Target, a thiol:disulfide interchange protein from Sutterellaceae: MISRRVLLGAAGALTLPVSLTANAAPVAGKDYLVVRPAVPVAAKPVIIHDFFAYTCPHCLAFAPMMDEYIKSLPKDGSVKVIPVPVAWNAQYEIFPRTYFALEALGKFDALHMPFWEWVIKEEHDWKDVEGMNADVTKWFTKNGISESDFTGAVKSFSVVAKSRTAFSTWQSYGVDSTPSVGVAGRWLTAPHLTGTRRATIETIKFLVDLAKKA

Starting nanobody (VHH), numbered sequentially along the chain: EVQLLESGGGEVQPGGSLRLSCAASGFTFRLYNMSWYRQAPGKQREWVSTIFFFGFTEYAESVKGRFTISRDNAKNTLYLQMSSLRAEDTAVYYCATPSGYGSSYSRPEAMDYWGQGTLVTVKP

The predicted pose of the binder on its target:
């Protein structure tokens, strides 16, 4: 029979779990990775890059916890969070472009989360890129953005440029899965490294503190 | 508990066809990209095909045009329809899935869960 967990016996058990959760600082190479070479970002404010994809179910599940963390940040502007939409290859480019198109069209607050939920929570059987792009466009026309406005925005020079910057950013951090979080151009963490979404938030907090001390 | 159970392997003549199935349980199947891998005797495990949760498919060059991956989300089942089979297709075939979403669908070290495998033998 396992004895360590059983040692959380009657009277003292309620206090020990808290001590165990505060037991160790995040560990380089385990809870986070050191980015080499460092991504060139301004040292102030501390920059957090939030790597996600609209096609990532784990990212959608992580988003509420990340939003809660963002809302808890100091209001003094010392930390800035930059969402970075990821597409693993050109076939999925409509997804980062949609992110920036929603910003350009002034529709982000209304449609970002409903669109993301539609991509993940509804069953799709897209056979090719053309069918996928058509279905995405159709969803937006049903949700208050004309086809011409949506297609114009996703093809616009500014949206394409922002998508290319997003690509360069996640490549420079060495991102190969989402959700992932980059800190100060120097560190990369993720739930699959730390083991849980909660531990990932704690690791982000640790890395932000580390960046501020530099 | 995640479980992946392959079936449908067997012996077949060159040029023949076989359909493999992988029954999945213990996770929300429809949200996962699913892959087939194979391992010939004495060789490293190699990627065969992936189907993404949204329907896209990718194939190794060695099987393009001969193999078709598909899924039935209502039955939590992954399929591999193999045709025009050759002696070099002889291997243990595995279904697999990662726990995360990433670019590494064609590397076995990116897979978190594996089935036990089913043997396909193409007679010389």

All structures and effects described here were predicted, and none was measured.

## Step 1: F56E

When F56E was introduced into the starting design, the first reference, predicted binding was weakened. In CDR2, Phe56 had lain against the target's Gln91, Tyr92, Trp126, Asp128, Val129 and Met132. The binder now sat differently, and Glu56 met only target Asn89, forming a hydrogen bond. A carboxylate was probably ill suited to the largely hydrophobic patch that the ring had covered.

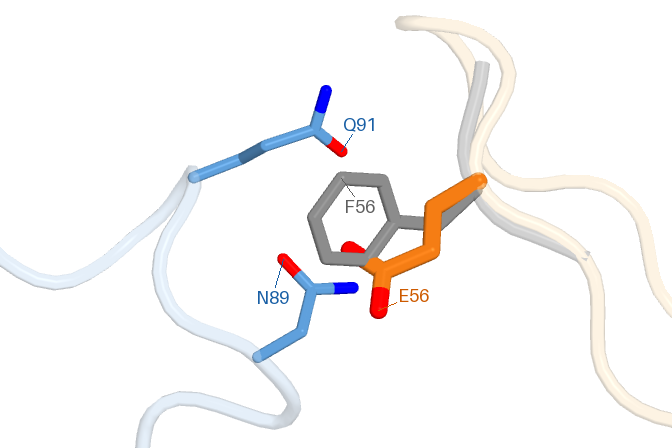
F56E near target Asn89 and Gln91, with the old binder laid onto the new pose (old side chain gray, new one orange, target residues blue). Dashes in these pictures mark polar contacts in a single prediction; only those that persist from model to model count as bonds in the text.

## Step 2: S103A

In the S103A variant, the modelled interaction with the target was preserved. Like serine, Ala103 in CDR3 touched target Trp88 and formed a main-chain hydrogen bond with target Asp176. The hydroxyl therefore seemed dispensable, and the starting design remained the reference.

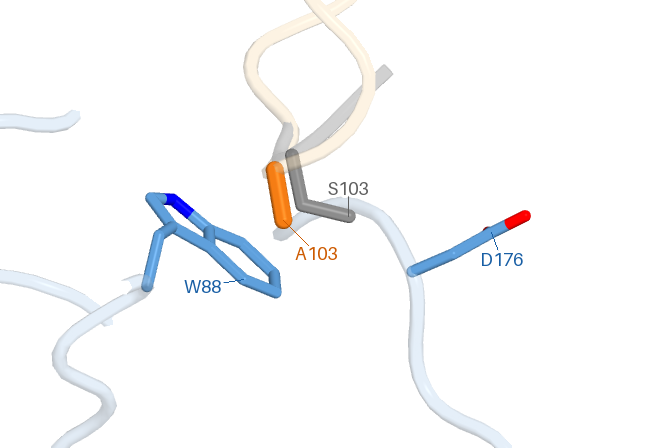
S103A beside target Trp88 and Asp176.

## Step 3: R30E

With R30E, predicted binding came out far weaker than for the reference. Arg30 in CDR1 had rested against target Lys121 and hydrogen-bonded to the target backbone at Ile120 and Lys121. The variant could not be placed reliably, so its contacts were unknown. A likely cause was that a glutamate side chain cannot donate hydrogen bonds to backbone carbonyls.

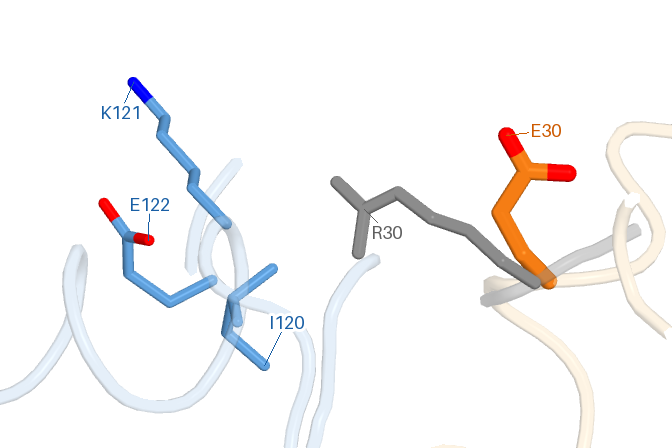
R30E with target Ile120, Lys121 and Glu122.

## Step 4: S103R

In this model, S103R appeared to leave the nanobody better at binding the target, and the variant became the reference. Arg103 kept the contact with target Trp88 and extended along Trp170 and Asp176, hydrogen-bonding to the target backbone at Val175 in place of Asp176. A long cationic side chain plausibly suited two aromatic rings beside an acid. Elsewhere, binder Asp112 gained a hydrogen bond to target His192, while binder Tyr101 lost its contact with target Ala53 and its hydrogen bond to target Thr55.

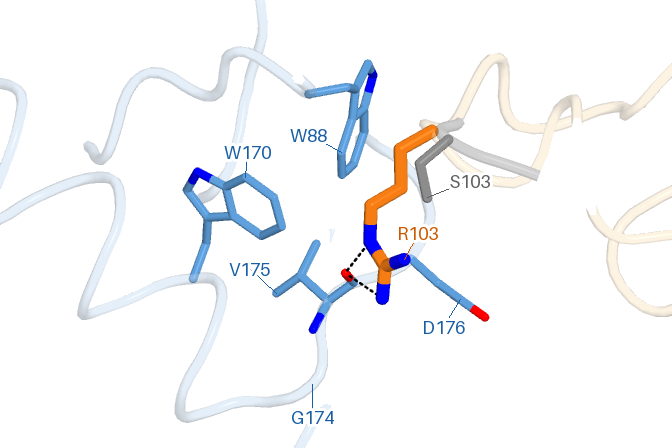
S103R among target Trp88, Trp170, Val175 and Asp176.

## Step 5: F54L and R103A

When F54L and R103A were introduced together, computed binding was greatly weakened. Binder Phe54 had been seated against the target's Thr55, Tyr92 and Trp126, and Arg103 against its Trp88, Trp170 and Asp176. No dependable arrangement of the complex emerged. Shrinking side chains in two loops may have removed too much contact, but the share of each mutation could not be separated.

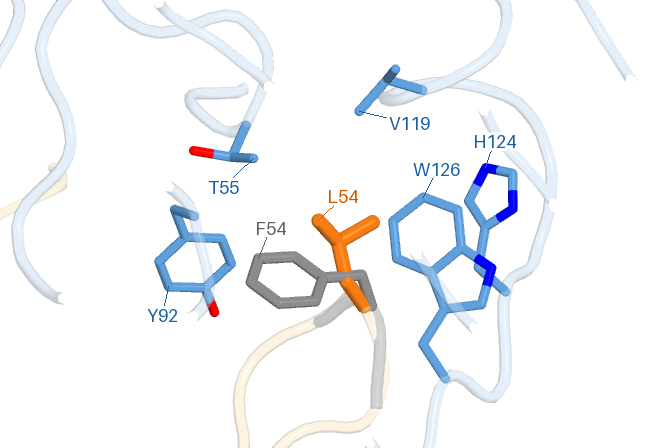
F54L with target Thr55, Tyr92 and Trp126.

## Step 6: R103W and A110T

In the variant carrying R103W and A110T, the predicted interaction was weakened. Trp103 spread over the target's Val86, Trp88, Trp170, Val175, Asp176 and Thr178 but lacked arginine's hydrogen bond to Val175. Binder position 110 made no lasting contact in either form. Binder Phe52 reached target Trp88 and Tyr101 regained its bond to target Thr55, whereas Asp112 lost its bond to target His192. Broader contact thus did not ensure a better design, although neither mutation was isolated here.

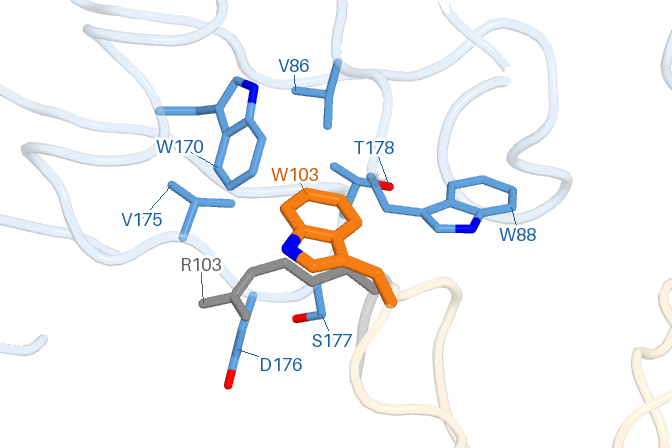
R103W among target Val86, Trp88, Trp170 and Asp176.

## Step 7: S104F and D112A

With S104F and D112A, modelled binding came out stronger than for the reference, and both were carried forward. Position 104 exchanged a hydrogen bond to the backbone of target Asp176 for packing against that residue, and Ala112 gave up the bond to target His192. Binder Arg30 recovered its hydrogen bond to the target's Ile120 backbone, and Tyr101 its contacts with target Ala53 and Thr55. The loops may have settled more favorably, but the gain could be assigned only to the pair.

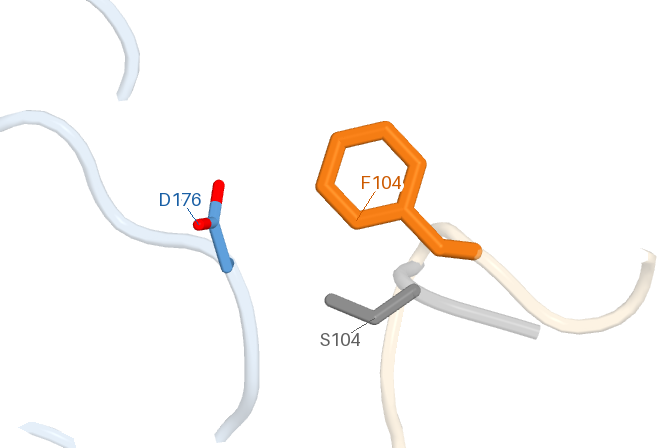
S104F next to target Asp176.

## Step 8: R103P

In this model, R103P appeared to make the nanobody worse at binding. In the reference, Arg103 touched the target's Trp88, Trp170 and Asp176, and now held Asp176 through both a salt bridge and a main-chain hydrogen bond. Pro103 merely touched Trp88 and Asp176, and the backbone of binder Ser99 lost its bond to target His58. Proline has neither a charge nor an amide hydrogen, which probably explained the decline.

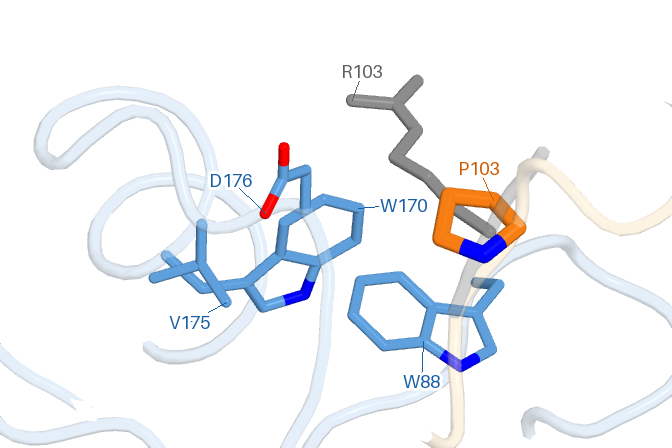
R103P with target Trp88, Trp170 and Asp176.

## Step 9: F53I

When F53I was introduced into the reference, predicted binding fell sharply. Phe53 had spanned the target's Thr55, Pro57 and Ile120, whereas Ile53 reached only Pro57. Binder Phe54 picked up target Val119 and His124, but Ser99 lost its bond to target His58 and Arg103 its salt bridge. The shorter, branched side chain apparently could not cover the same surface, with effects extending to CDR3.

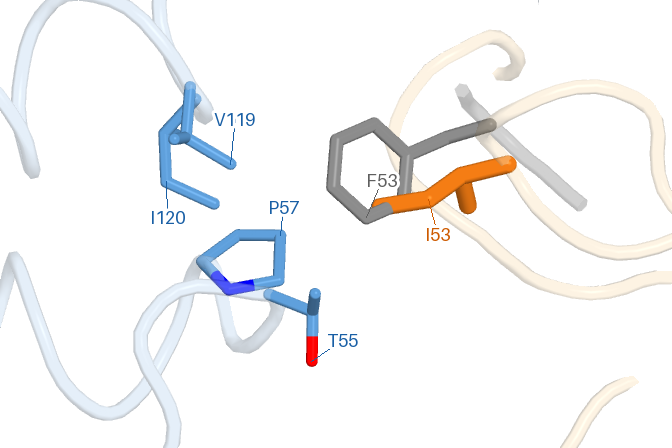
F53I near target Thr55, Pro57 and Ile120.

## Step 10: R103W

In the variant with R103W alone, the computed interaction was weakened. Trp103 lay against the target's Ala53, Trp88 and Thr178, abandoning Trp170 and both polar links to Asp176. Binder Tyr101 lost contact with target Ala53 and Trp88, and Arg30 lost its bond to target Ile120. The bulky indole seemed to compete with Tyr101 while offering the target's acid no counter-charge.

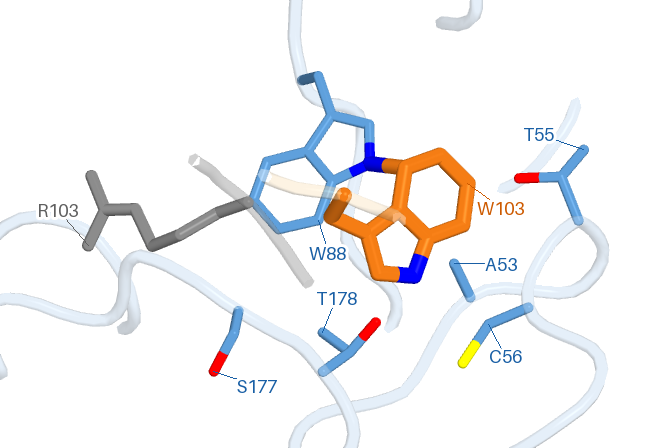
R103W near target Ala53, Trp88 and Thr178, with the old binder laid onto the new pose.

## Step 11: G55H

With G55H, predicted binding came out weaker than for the reference. Gly55 in CDR2 had only grazed the target's His124, Asp125 and Trp126. His55 leaned on target Asp125 and binder Tyr32 reached target His58, but Phe56 lost contact with target Lys127. A side chain here may have disturbed the close fit of CDR2 against the target loop.

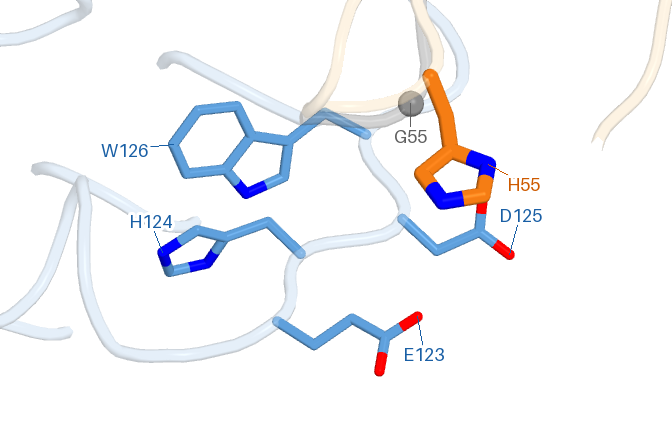
G55H beside target His124, Asp125 and Trp126.

## Step 12: G55R

In this model, G55R appeared to leave the nanobody worse at binding the target. Unlike glycine, Arg55 formed a salt bridge with target Glu123 and pressed against Asp125. However, binder Phe54 lost its main-chain hydrogen bond to target Trp126, and Phe56 again parted from target Lys127. The new charge pair apparently did not repay the disruption of its neighbors.

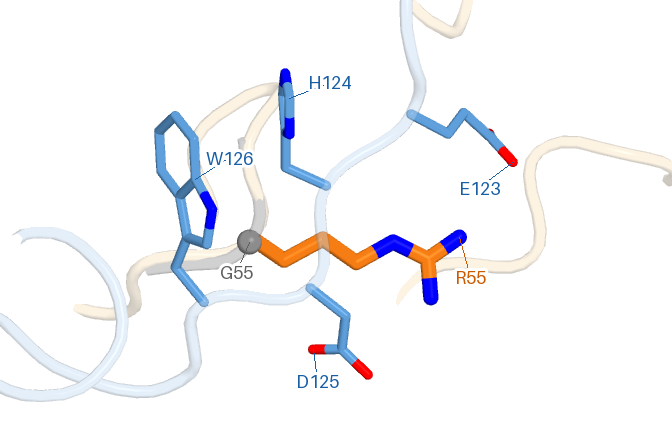
G55R with target Glu123, Asp125 and Trp126.

## Step 13: F54T

When F54T was introduced, modelled binding was severely weakened. Thr54 retained contact with the target's Tyr92 and Trp126, kept the main-chain bond to Trp126 and added a hydrogen bond to Tyr92. It no longer reached target Thr55, and binder Arg103 lost its salt bridge. A small polar group was probably a poor substitute for the nonpolar surface buried by the ring.

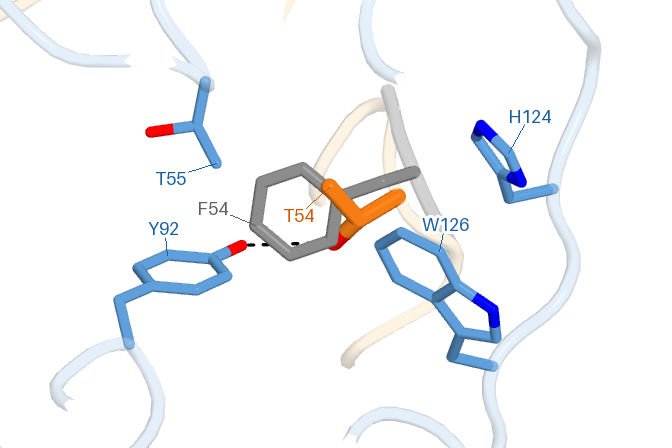
F54T among target Thr55, Tyr92 and Trp126.

## Step 14: G55Y

In the G55Y variant, the predicted interaction was weakened. Where glycine had made little contact, Tyr55 hydrogen-bonded to target Glu123 and lay along His124 and Asp125. Meanwhile, binder Phe53 lost target Pro57 and Phe56 lost target Trp126. Histidine, arginine and tyrosine had each gained contacts at a neighbor's expense, suggesting that the loop relied on glycine's small size or backbone freedom.

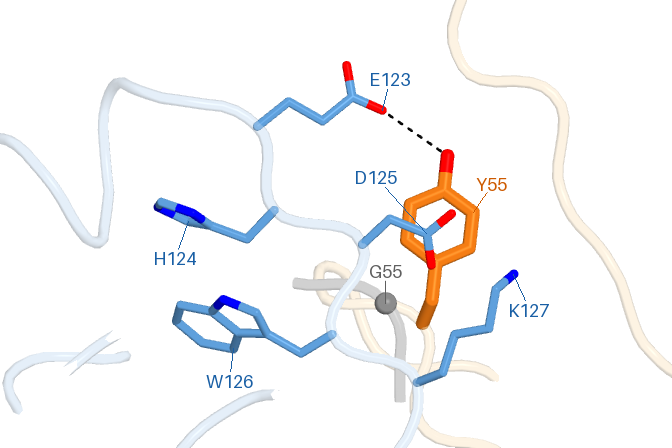
G55Y alongside target Glu123, His124 and Asp125.

## Step 15: F56L

With F56L, computed binding came out stronger, and the variant became the reference. Leu56 kept the contacts with the target's Tyr92, Asp128, Val129 and Met132 and the main-chain bond to Trp126, while shedding the ring's packing against Gln91, Trp126 and Lys127. The reduced contact did not itself explain the gain. Taken with F56E, the result suggested a hydrophobic site that accommodated leucine more comfortably than a rigid ring.

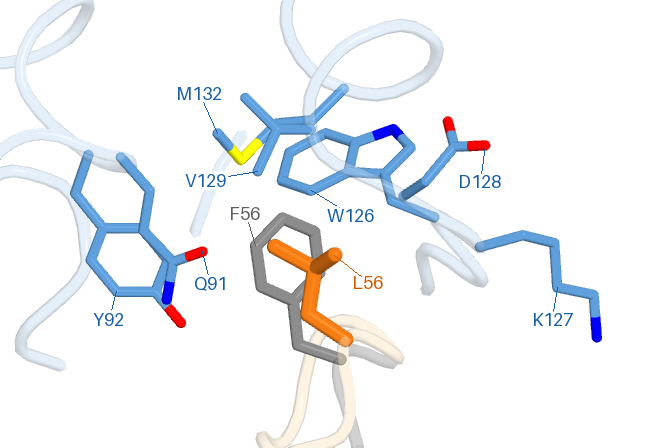
F56L with target Tyr92, Trp126, Val129 and Met132.

## Step 16: S106K

In this model, S106K appeared to make the nanobody better at binding, and the mutation was kept in the reference. Neither serine nor lysine at this CDR3 position touched the target consistently, and the only other change was that binder Tyr101 ceased to pack against target Thr55. The contacts left this improvement unexplained.

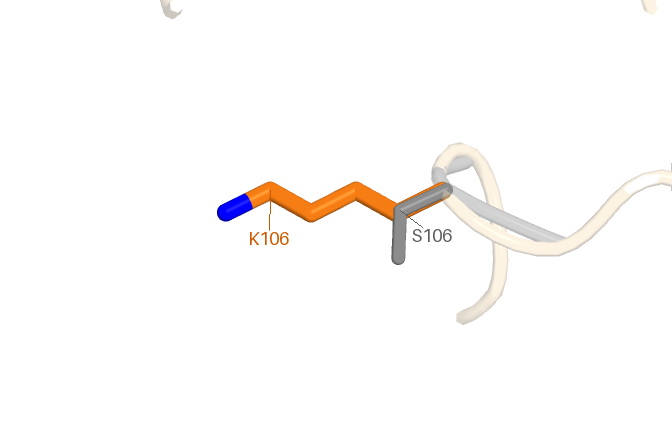
S106K, with no target residue close enough to be drawn.

## Step 17: F54L and R103P

When F54L and R103P were introduced into the reference, predicted binding was weakened. Leu54 kept phenylalanine's contacts and added target Val119 and His124. Pro103 still touched the target's Trp88, Trp170 and Asp176, but without the salt bridge or main-chain bond. Binder Leu56 gained contact with target Gln91, and Tyr101 with target Pro57 and His58. Hydrogen bonds from binder Glu58 to target Gln91 and Tyr92 disappeared, as did that from Ser99 to target His58. The polar losses probably outweighed the added packing. Proline had already been unfavorable alone, whereas leucine's own effect remained unresolved.

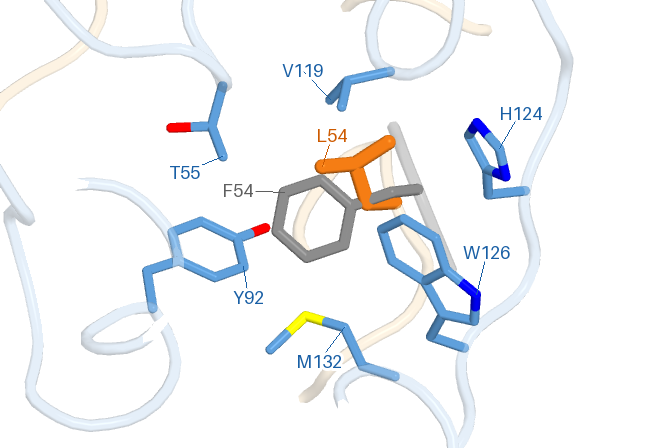
F54L among target Thr55, Tyr92, Val119, His124 and Trp126.

## The final design and the target's preferences

The best design combined F56L, S103R, S104F, S106K and D112A. It was predicted to bind far better than the starting nanobody, and its interface was modelled with confidence.

Final sequence: EVQLLESGGGEVQPGGSLRLSCAASGFTFRLYNMSWYRQAPGKQREWVSTIFFFGLTEYAESVKGRFTISRDNAKNTLYLQMSSLRAEDTAVYYCATPSGYGRFYKRPEAMAYWGQGTLVTVKP

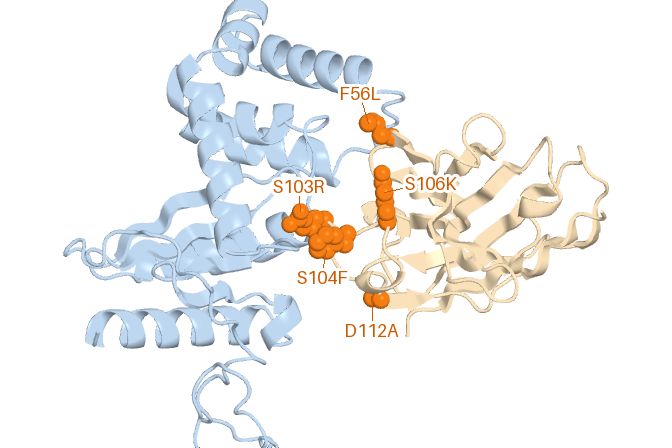
The whole final complex, with the target pale blue, the binder pale orange and the side chains that differ from the start as orange spheres.

The predictions favored a hydrophobic CDR2: Phe53 against the target's Thr55, Pro57 and Ile120, Phe54 against its Thr55, Tyr92 and Trp126, and Leu56 on the patch around its Val129 and Met132. Glycine was preferred at binder position 55, between two residues whose backbones bonded to target Trp126.

They also favored arginine at position 30, donating hydrogen bonds to the target backbone, and at 103, lying on target Trp88 and Trp170 while pairing with Asp176. Phe104 and Ala112 were favored as a pair, and Lys106 for no evident structural reason. Binder Tyr101, Glu58, Asn73 and Ser99 supplied further hydrogen bonds but were never varied.

The changes to avoid, according to the models, were glutamate at binder position 30 or 56, smaller β-branched residues at 53 or 54, bulky side chains at 55, and proline or tryptophan at 103. New contacts often failed to help when they came at the cost of existing packing or polar links.